The target is a bacterial STAS domain-containing protein: MKFTIDKHEKYVIIQPHVELLDGDSAPKIKLEFLLRNSGGQRNIVFDLSHVKDADSSGLRTGLLAHRLCKAAGGVFILACANQRIKNLISVCKLDGVLTVAPNTAEAEDLIFSKELEKDLRGATEEG

The starting design is a 63-residue minibinder: NPPEGYVIYEGYNKRTARKAARRLLSKPQGRETARRLLRSMGLYRPDMTVDDLEEALLDIIFN

Predicted complex (target, then binder):
Amino acid sequence: MKFTIDKHEKYVIIQPHVELLDGDSAPKIKLEFLLRNSGGQRNIVFDLSHVKDADSSGLRTGLLAHRLCKAAGGVFILACANQRIKNLISVCKLDGVLTVAPNTAEAEDLIFSKELEKDLRGATEEG
Amino acid sequence: NPPEGYVIYEGYNKRTARKAARRLLSKPQGRETARRLLRSMGLYRPDMTVDDLEEALLDIIFN
């Protein structure tokens, strides 16, 4: 399995080059999320622009990433999910858990907004 | 800078994943990442050893 990693100062975009996100790809993707989060990346965009379909095992990699990012004070965002993947998110009852953005630009805007909110909250924090 | 993306050979088996988990857990940041993850899942125990963390990560990776 191939994927593109696009590193930015405050986030990383991980784009898997697979048409099917399934149990064969899941362990490697989970390891990548663990490695990036342990290296200091609290905000991760999972770019699904190549992904045409998924099974529940493949989608559950997003649950792991969500937990990792949330525990580190950041966010996990699925970008470019097609309708089949959005339907699977709903069937798996993950639409209240996983954040979806239509494209990477909107995912980046959301991360920027969350980071700015944290900076302002930190500067004006009441004891 | 390493090139963007990388080619992965077919499949991960438990042996190669264990090596990666051990390498992650060899660093303080990796151990803290594992503890935070397990805490968020309600699976963390204060008496967990590094070996316990490794097995928990492998279970998460393959399930």
């Amino acid at each position: 399995m191939k994927f593109t990693i696009d590193k930015h100062e405050k986030y990383v975009i991980i784009q898997p080059h697979v048409e099917l996100l399934d149990g064969d790809s899941a362990p490697k993707i989970k390891l990548e999320f663990l490695l990036r989060n342990s290296g200091g990346q609290r905000n991760i965009v999972f770019d699904l622009s190549h992904v045409k379909d998924a099974d529940s095992s493949g989608l559950r990699t997003g649950l792991l990433a969500h937990r990792l990012c949330k525990a580190a004070g950041g966010v996990f965002i699925l970008a470019c999910a097609n309708q089949r993947i959005k339907n699977l998110i709903s069937v798996c009852k993950l639409d209240g858990v996983l954040t979806v953005a239509p494209n990477t630009a909107e995912a980046e805007d959301l991360i920027f907004s969350k980071e700015l909110e944290k900076d302002l909250r930190g500067a004006t924090e009441e004891g | 800078n390493p090139p963007e993306g990388y080619v992965i050979y077919e499949g991960y088996n438990k042996r190669t994943a264990r090596k990666a988990a051990r390498r992650l857990l060899s660093k303080p940041q990796g151990r803290e990442t594992a503890r935070r993850l397990l805490r968020s899942m309600g699976l963390y125990r204060p008496d967990m050893t590094v070996d316990d963390l490794e097995e928990a990560l492998l279970d998460i990776i393959f399930n």

The site is largely helical. Binder residues Y12, A20, L24, T33, I61 and F62 cover target P27, K28, L31, L34, L35 and S38, while binder R36, L37, M41 and I60 meet target L64, R67, L68 and A71. All structures and binding effects described here are computed, not measured.

Binder F62, in helix 3, rests against target P27. Would F62L make binding worse or better? Better, by prediction, and the mutation is carried forward. The leucine only grazes P27 and the binder shifts its pose, so the smaller side chain may let the rest of the interface settle more favorably.

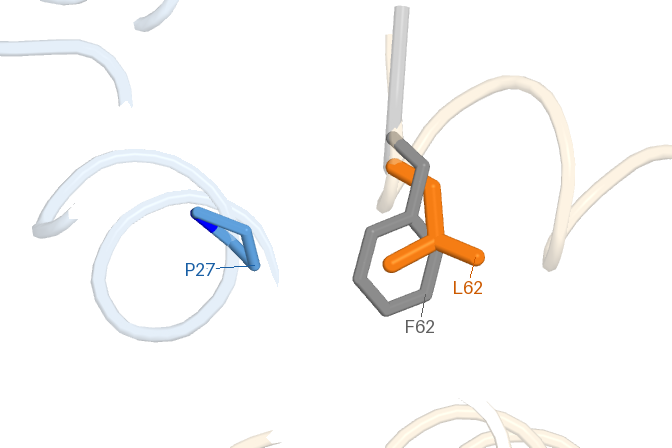
F62L is shown with the old side chain in gray, the new one in orange and target P27 in blue. In every panel, a dashed line is a polar contact in that particular model; the description keeps to bonds found in a majority of the models.

Binder L37, in helix 2, lies against target L64 and L68. Can L37K be ordered without fear of losing binding? No, predicted binding drops sharply against the best design so far. The variant cannot be placed reliably on the target, probably because a charged lysine is costly to bury among leucines.

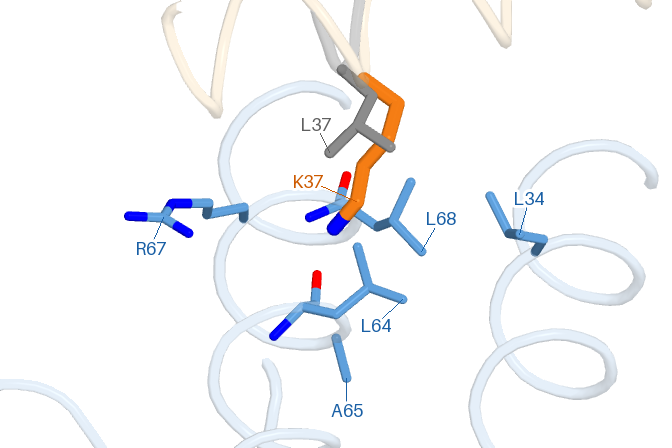
The L37K variant is laid onto the earlier design's pose, near target L34, L64, R67 and L68.

Binder S40, also in helix 2, brushes target R67 and A71. Would leaving S40L off the panel mean missing a better binder? No, it is predicted to bind far worse. No reliable pose emerges, so contacts cannot explain the loss, though a greasy side chain may be a poor neighbor for the target's charged R67.

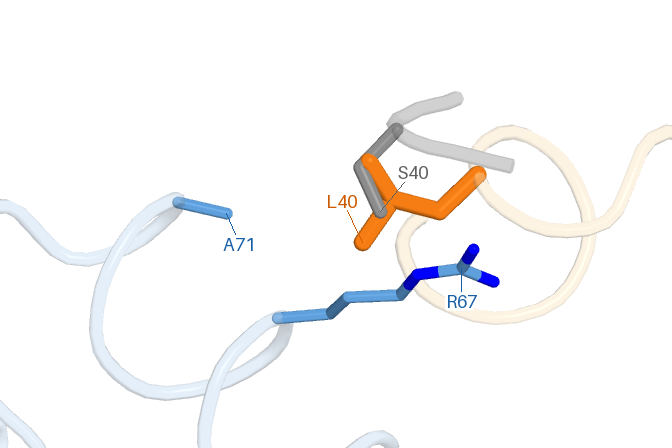
S40L is shown beside target R67 and A71.

Binder Y12 sits in a loop, touching target K28 and L31. How does Y12F rate as a modification? Highly beneficial, according to the prediction, and it joins F62L in the best design so far. The phenylalanine keeps both contacts and adds target P27. Elsewhere, binder Y9 now meets target L31, and binder L57 meets target L34. Shedding the hydroxyl plausibly lets the ring sit more snugly on this mostly nonpolar patch.

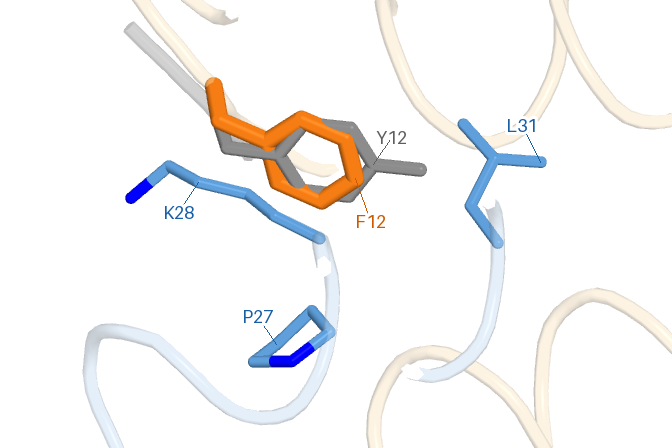
Y12F is shown with target P27, K28 and L31.

Binder Q29, in helix 2, has only a glancing contact with target S38. Does Q29R make the binder stickier? No, it is modelled as about equally sticky and is not kept. The arginine touches target G39 and hydrogen-bonds to its backbone. Binder Y6 gains target T4 while binder L57 loses target L34, so the changes may amount to little overall.

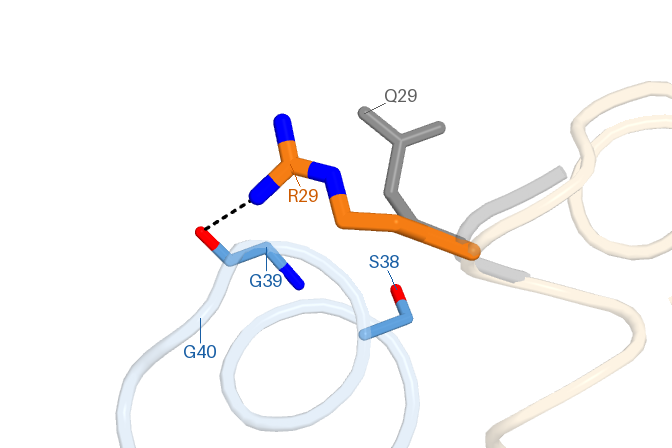
Q29R is shown with target S38, G39 and G40.

Binder G30, next along helix 2, also skims target S38. Would G30N weaken binding or strengthen it? Weaken it greatly, by prediction. The asparagine scarcely reaches target N37 and S38, while binder T33 loses target S38, binder L57 loses target L34, and binder S40 loses a backbone hydrogen bond to target R67. A side chain here may prevent the helix from approaching closely.

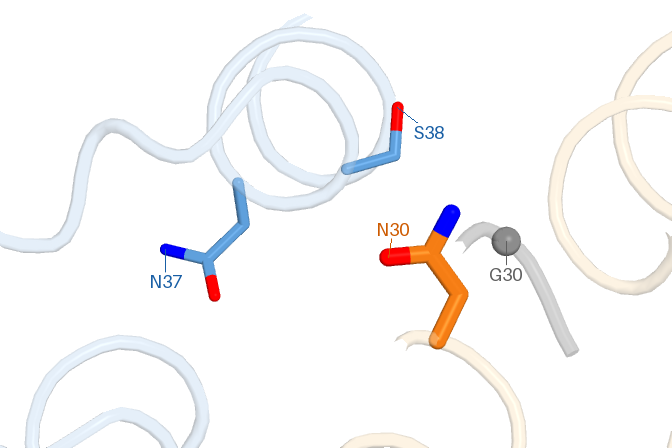
G30N is shown with target N37 and S38.

In the best design so far, the backbone of binder S40 hydrogen-bonds to target R67. Is S40E safe to order? Yes, predicted binding holds steady, although serine stays in the design. The glutamate lies along target R67 and K70 and forms a salt bridge with K70, while binder L57 loses target L34. This basic edge seems to accept polar residues more readily than leucine, without rewarding the added charge.

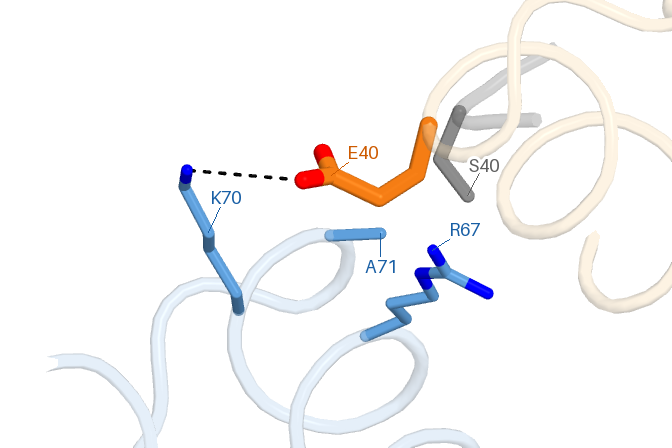
S40E is shown with target R67, K70 and A71.

Binder T33, in helix 2, presses against target S38. Would skipping T33N mean passing up a better binder? No, computed binding declines steeply. The asparagine makes only faint contact with target N37 and S38, and binder L57 loses target L34. Threonine's compact, branched shape probably fits where the longer amide does not.

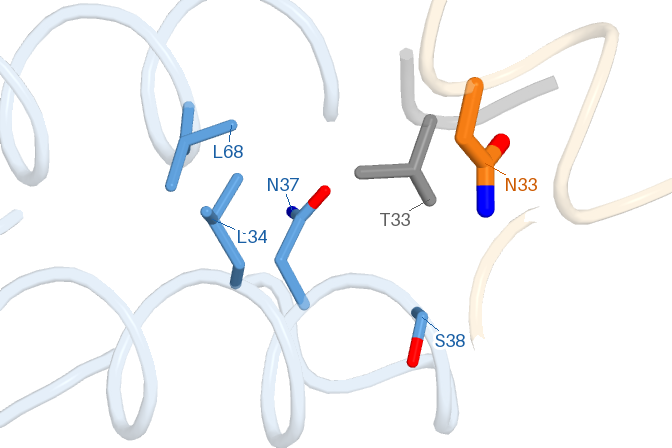
T33N is shown with target L34, N37, S38 and L68.

The binder's loop residue F12 covers target P27, K28 and L31. How should F12M be rated? Most likely neutral for predicted binding, so phenylalanine remains. Methionine reaches the same target residues, though binder L57 again loses target L34. The patch appears to need nonpolar bulk more than an aromatic ring.

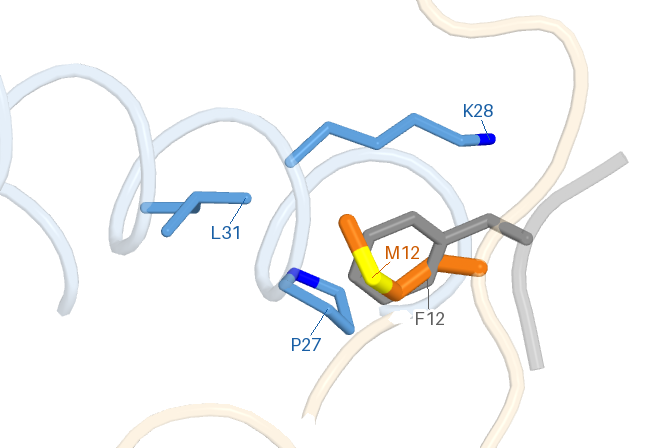
F12M is shown with target P27, K28 and L31.

Binder L57, in helix 3, touches target L34. Does L57W give a stickier binder? No, it is predicted to be much less sticky. Tryptophan still touches L34, and binder E4 even gains a backbone hydrogen bond with target I5. The contacts do not explain the drop, though the large ring may strain the packing around it.

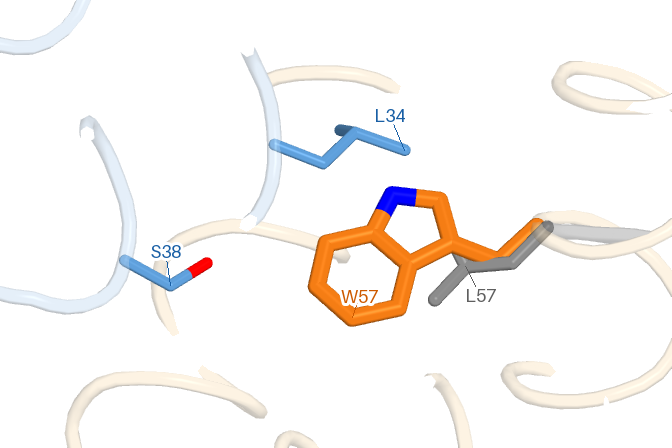
L57W is shown with target L34 and S38.

Binder Y6, in strand 1, lies against target K2. Would Y6E help or hurt? It is predicted to help, and it joins Y12F/F62L in the best design so far. The glutamate keeps the contact with K2 and adds a salt bridge to it, while the backbone of binder P3 gains a hydrogen bond to target R36. Pairing opposite charges across neighboring strands is a likely source of the gain.

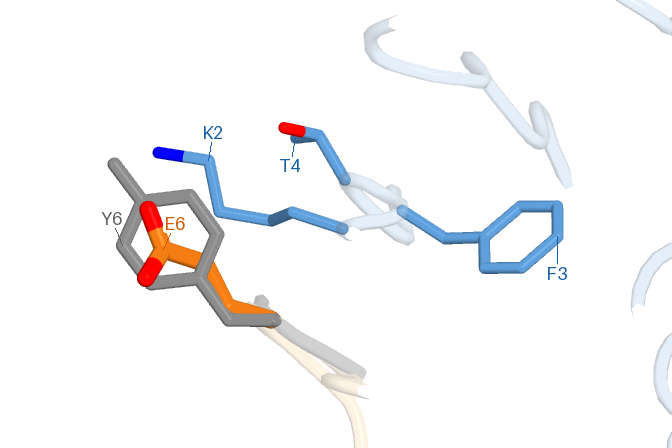
Y6E is shown with target K2, F3 and T4.

Binder G30 still only skims target S38. Can G30I be ordered without risk to binding? No, a large loss is predicted. Isoleucine makes fuller contact with S38, but binder L24 loses target L34. As with asparagine, added bulk may wedge the surfaces apart.

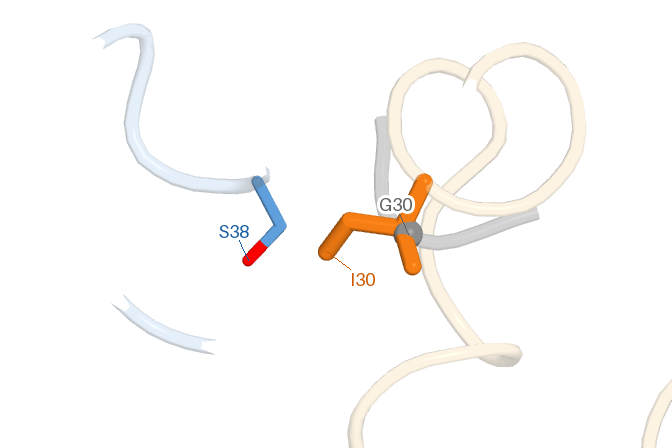
G30I is shown beside target S38.

Binder I8, in strand 1, also touches target K2. Would dropping I8D mean overlooking an improvement? No, it is expected to bind about the same, and isoleucine stays. The aspartate touches K2, but binder E6 loses its salt bridge to that lysine and binder F12 loses target L31. Meanwhile, binder Y9 gains packing against target E32, and the backbone of binder I61 hydrogen-bonds to target K30. Another acid here seems merely to rearrange the contacts.

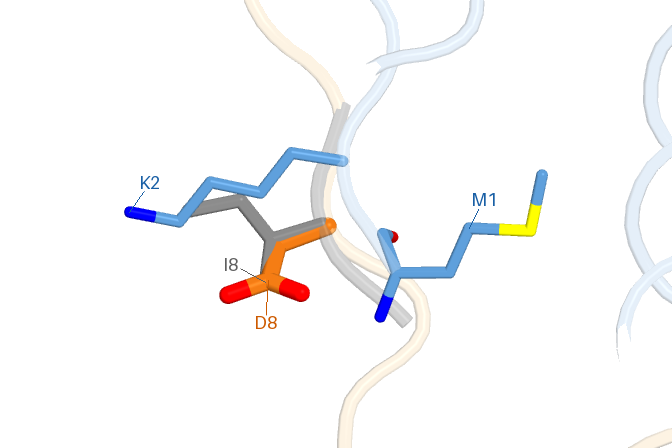
I8D is shown with target M1 and K2.

Binder Y9, in strand 1, pairs backbone to backbone with target M1, nestles against target F3, K28 and L31, and hydrogen-bonds to target E32. What rating does Y9F earn? Very harmful, by prediction. Phenylalanine keeps target M1, F3 and K28 but loses L31 and the bond to E32, and binder P2 and P3 both let go of target R36. In contrast to binder position 12, the hydroxyl here has a partner and probably helps anchor the strand.

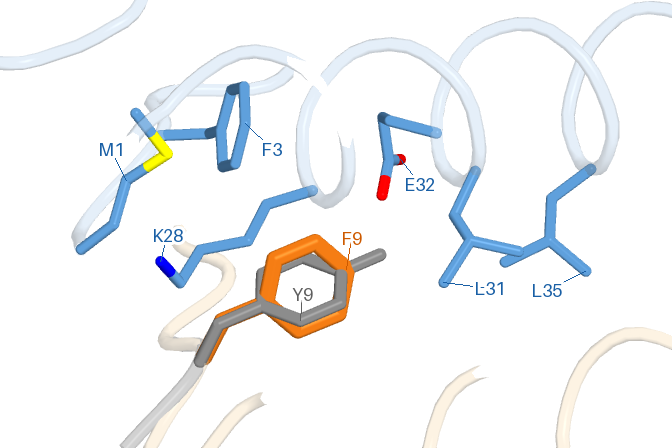
Y9F is shown with target M1, F3, K28, L31, E32 and L35.

Binder K14, in helix 1, has no lasting contact with the target. Does K14R add any stickiness? No, modelled binding is about equal, and lysine is retained. Arginine finds no steady partner either, although binder V7 gains target E32. A conservative swap away from the interface presumably matters little.

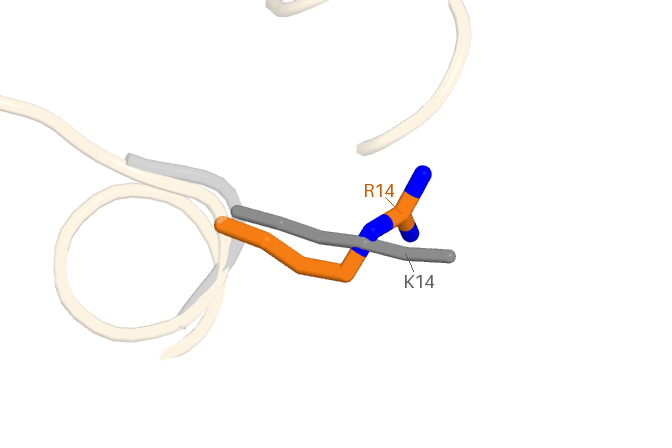
K14R is shown with no target residue close enough to be drawn.

Binder G30 lightly touches target S38 in the design that now carries Y6E. In this setting, would G30N make binding worse or better? Far worse, the prediction says. Asparagine hardly reaches S38, binder T33 loses that same target residue, and binder S40 loses its backbone bond to target R67. Binder R36 gains a hydrogen bond to the backbone of target A71, and binder L37 gains target R67, but these apparently cannot make up for the disturbed fit of helix 2.

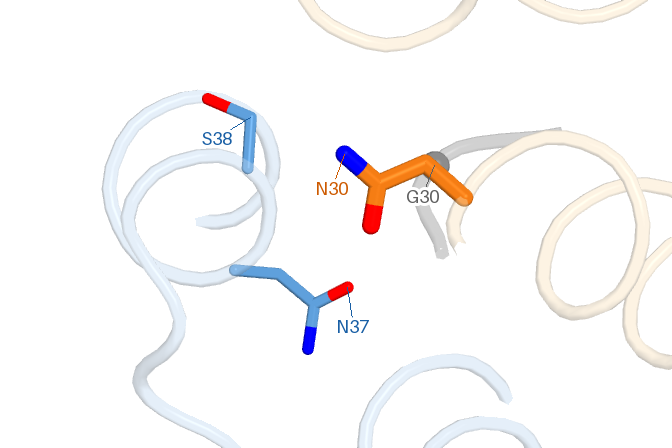
G30N is shown near target N37 and S38, with the old binder laid onto the new pose.

The best design overall is Y6E/Y12F/F62L, which has a confidently modelled interface and is predicted to bind far better than the start: NPPEGEVIYEGFNKRTARKAARRLLSKPQGRETARRLLRSMGLYRPDMTVDDLEEALLDIILN

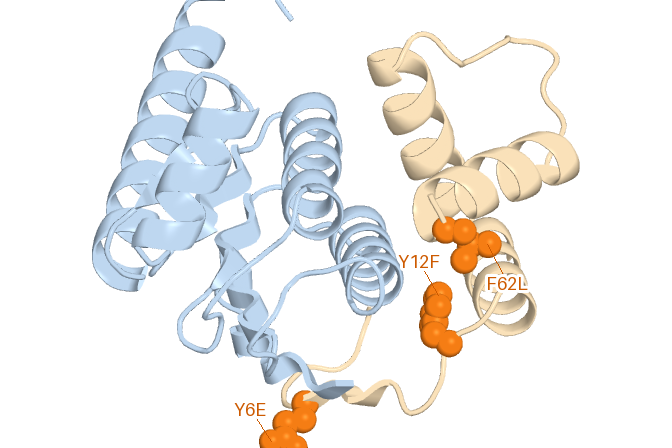
The whole final complex shows the target in pale blue and the binder in pale orange, with the Y6E/Y12F/F62L side chains as orange spheres.

The predictions favor a binder that covers the target's helices with well-sized nonpolar side chains. Phenylalanine or methionine at binder position 12 suits target P27, K28 and L31, leucine at 37 suits target L64 and L68, and leucine is preferred to phenylalanine at 62. Binder A20, L24, I60 and I61 complete this surface, though no variant tests them.

They also favor a binder strand whose backbone pairs with target M1, F3 and I5, with glutamate at position 6 facing target K2 and tyrosine at 9 bonding to target E32. Near target S38, they favor compact residues, namely binder G30 and T33.

The binder changes to avoid are a side chain at 30, asparagine at 33, lysine at 37, leucine at 40, tryptophan at 57 and loss of the hydroxyl at 9. Added charges at 8, 29 and 40 are tolerated but bring no predicted gain, even where they form a new hydrogen bond or salt bridge.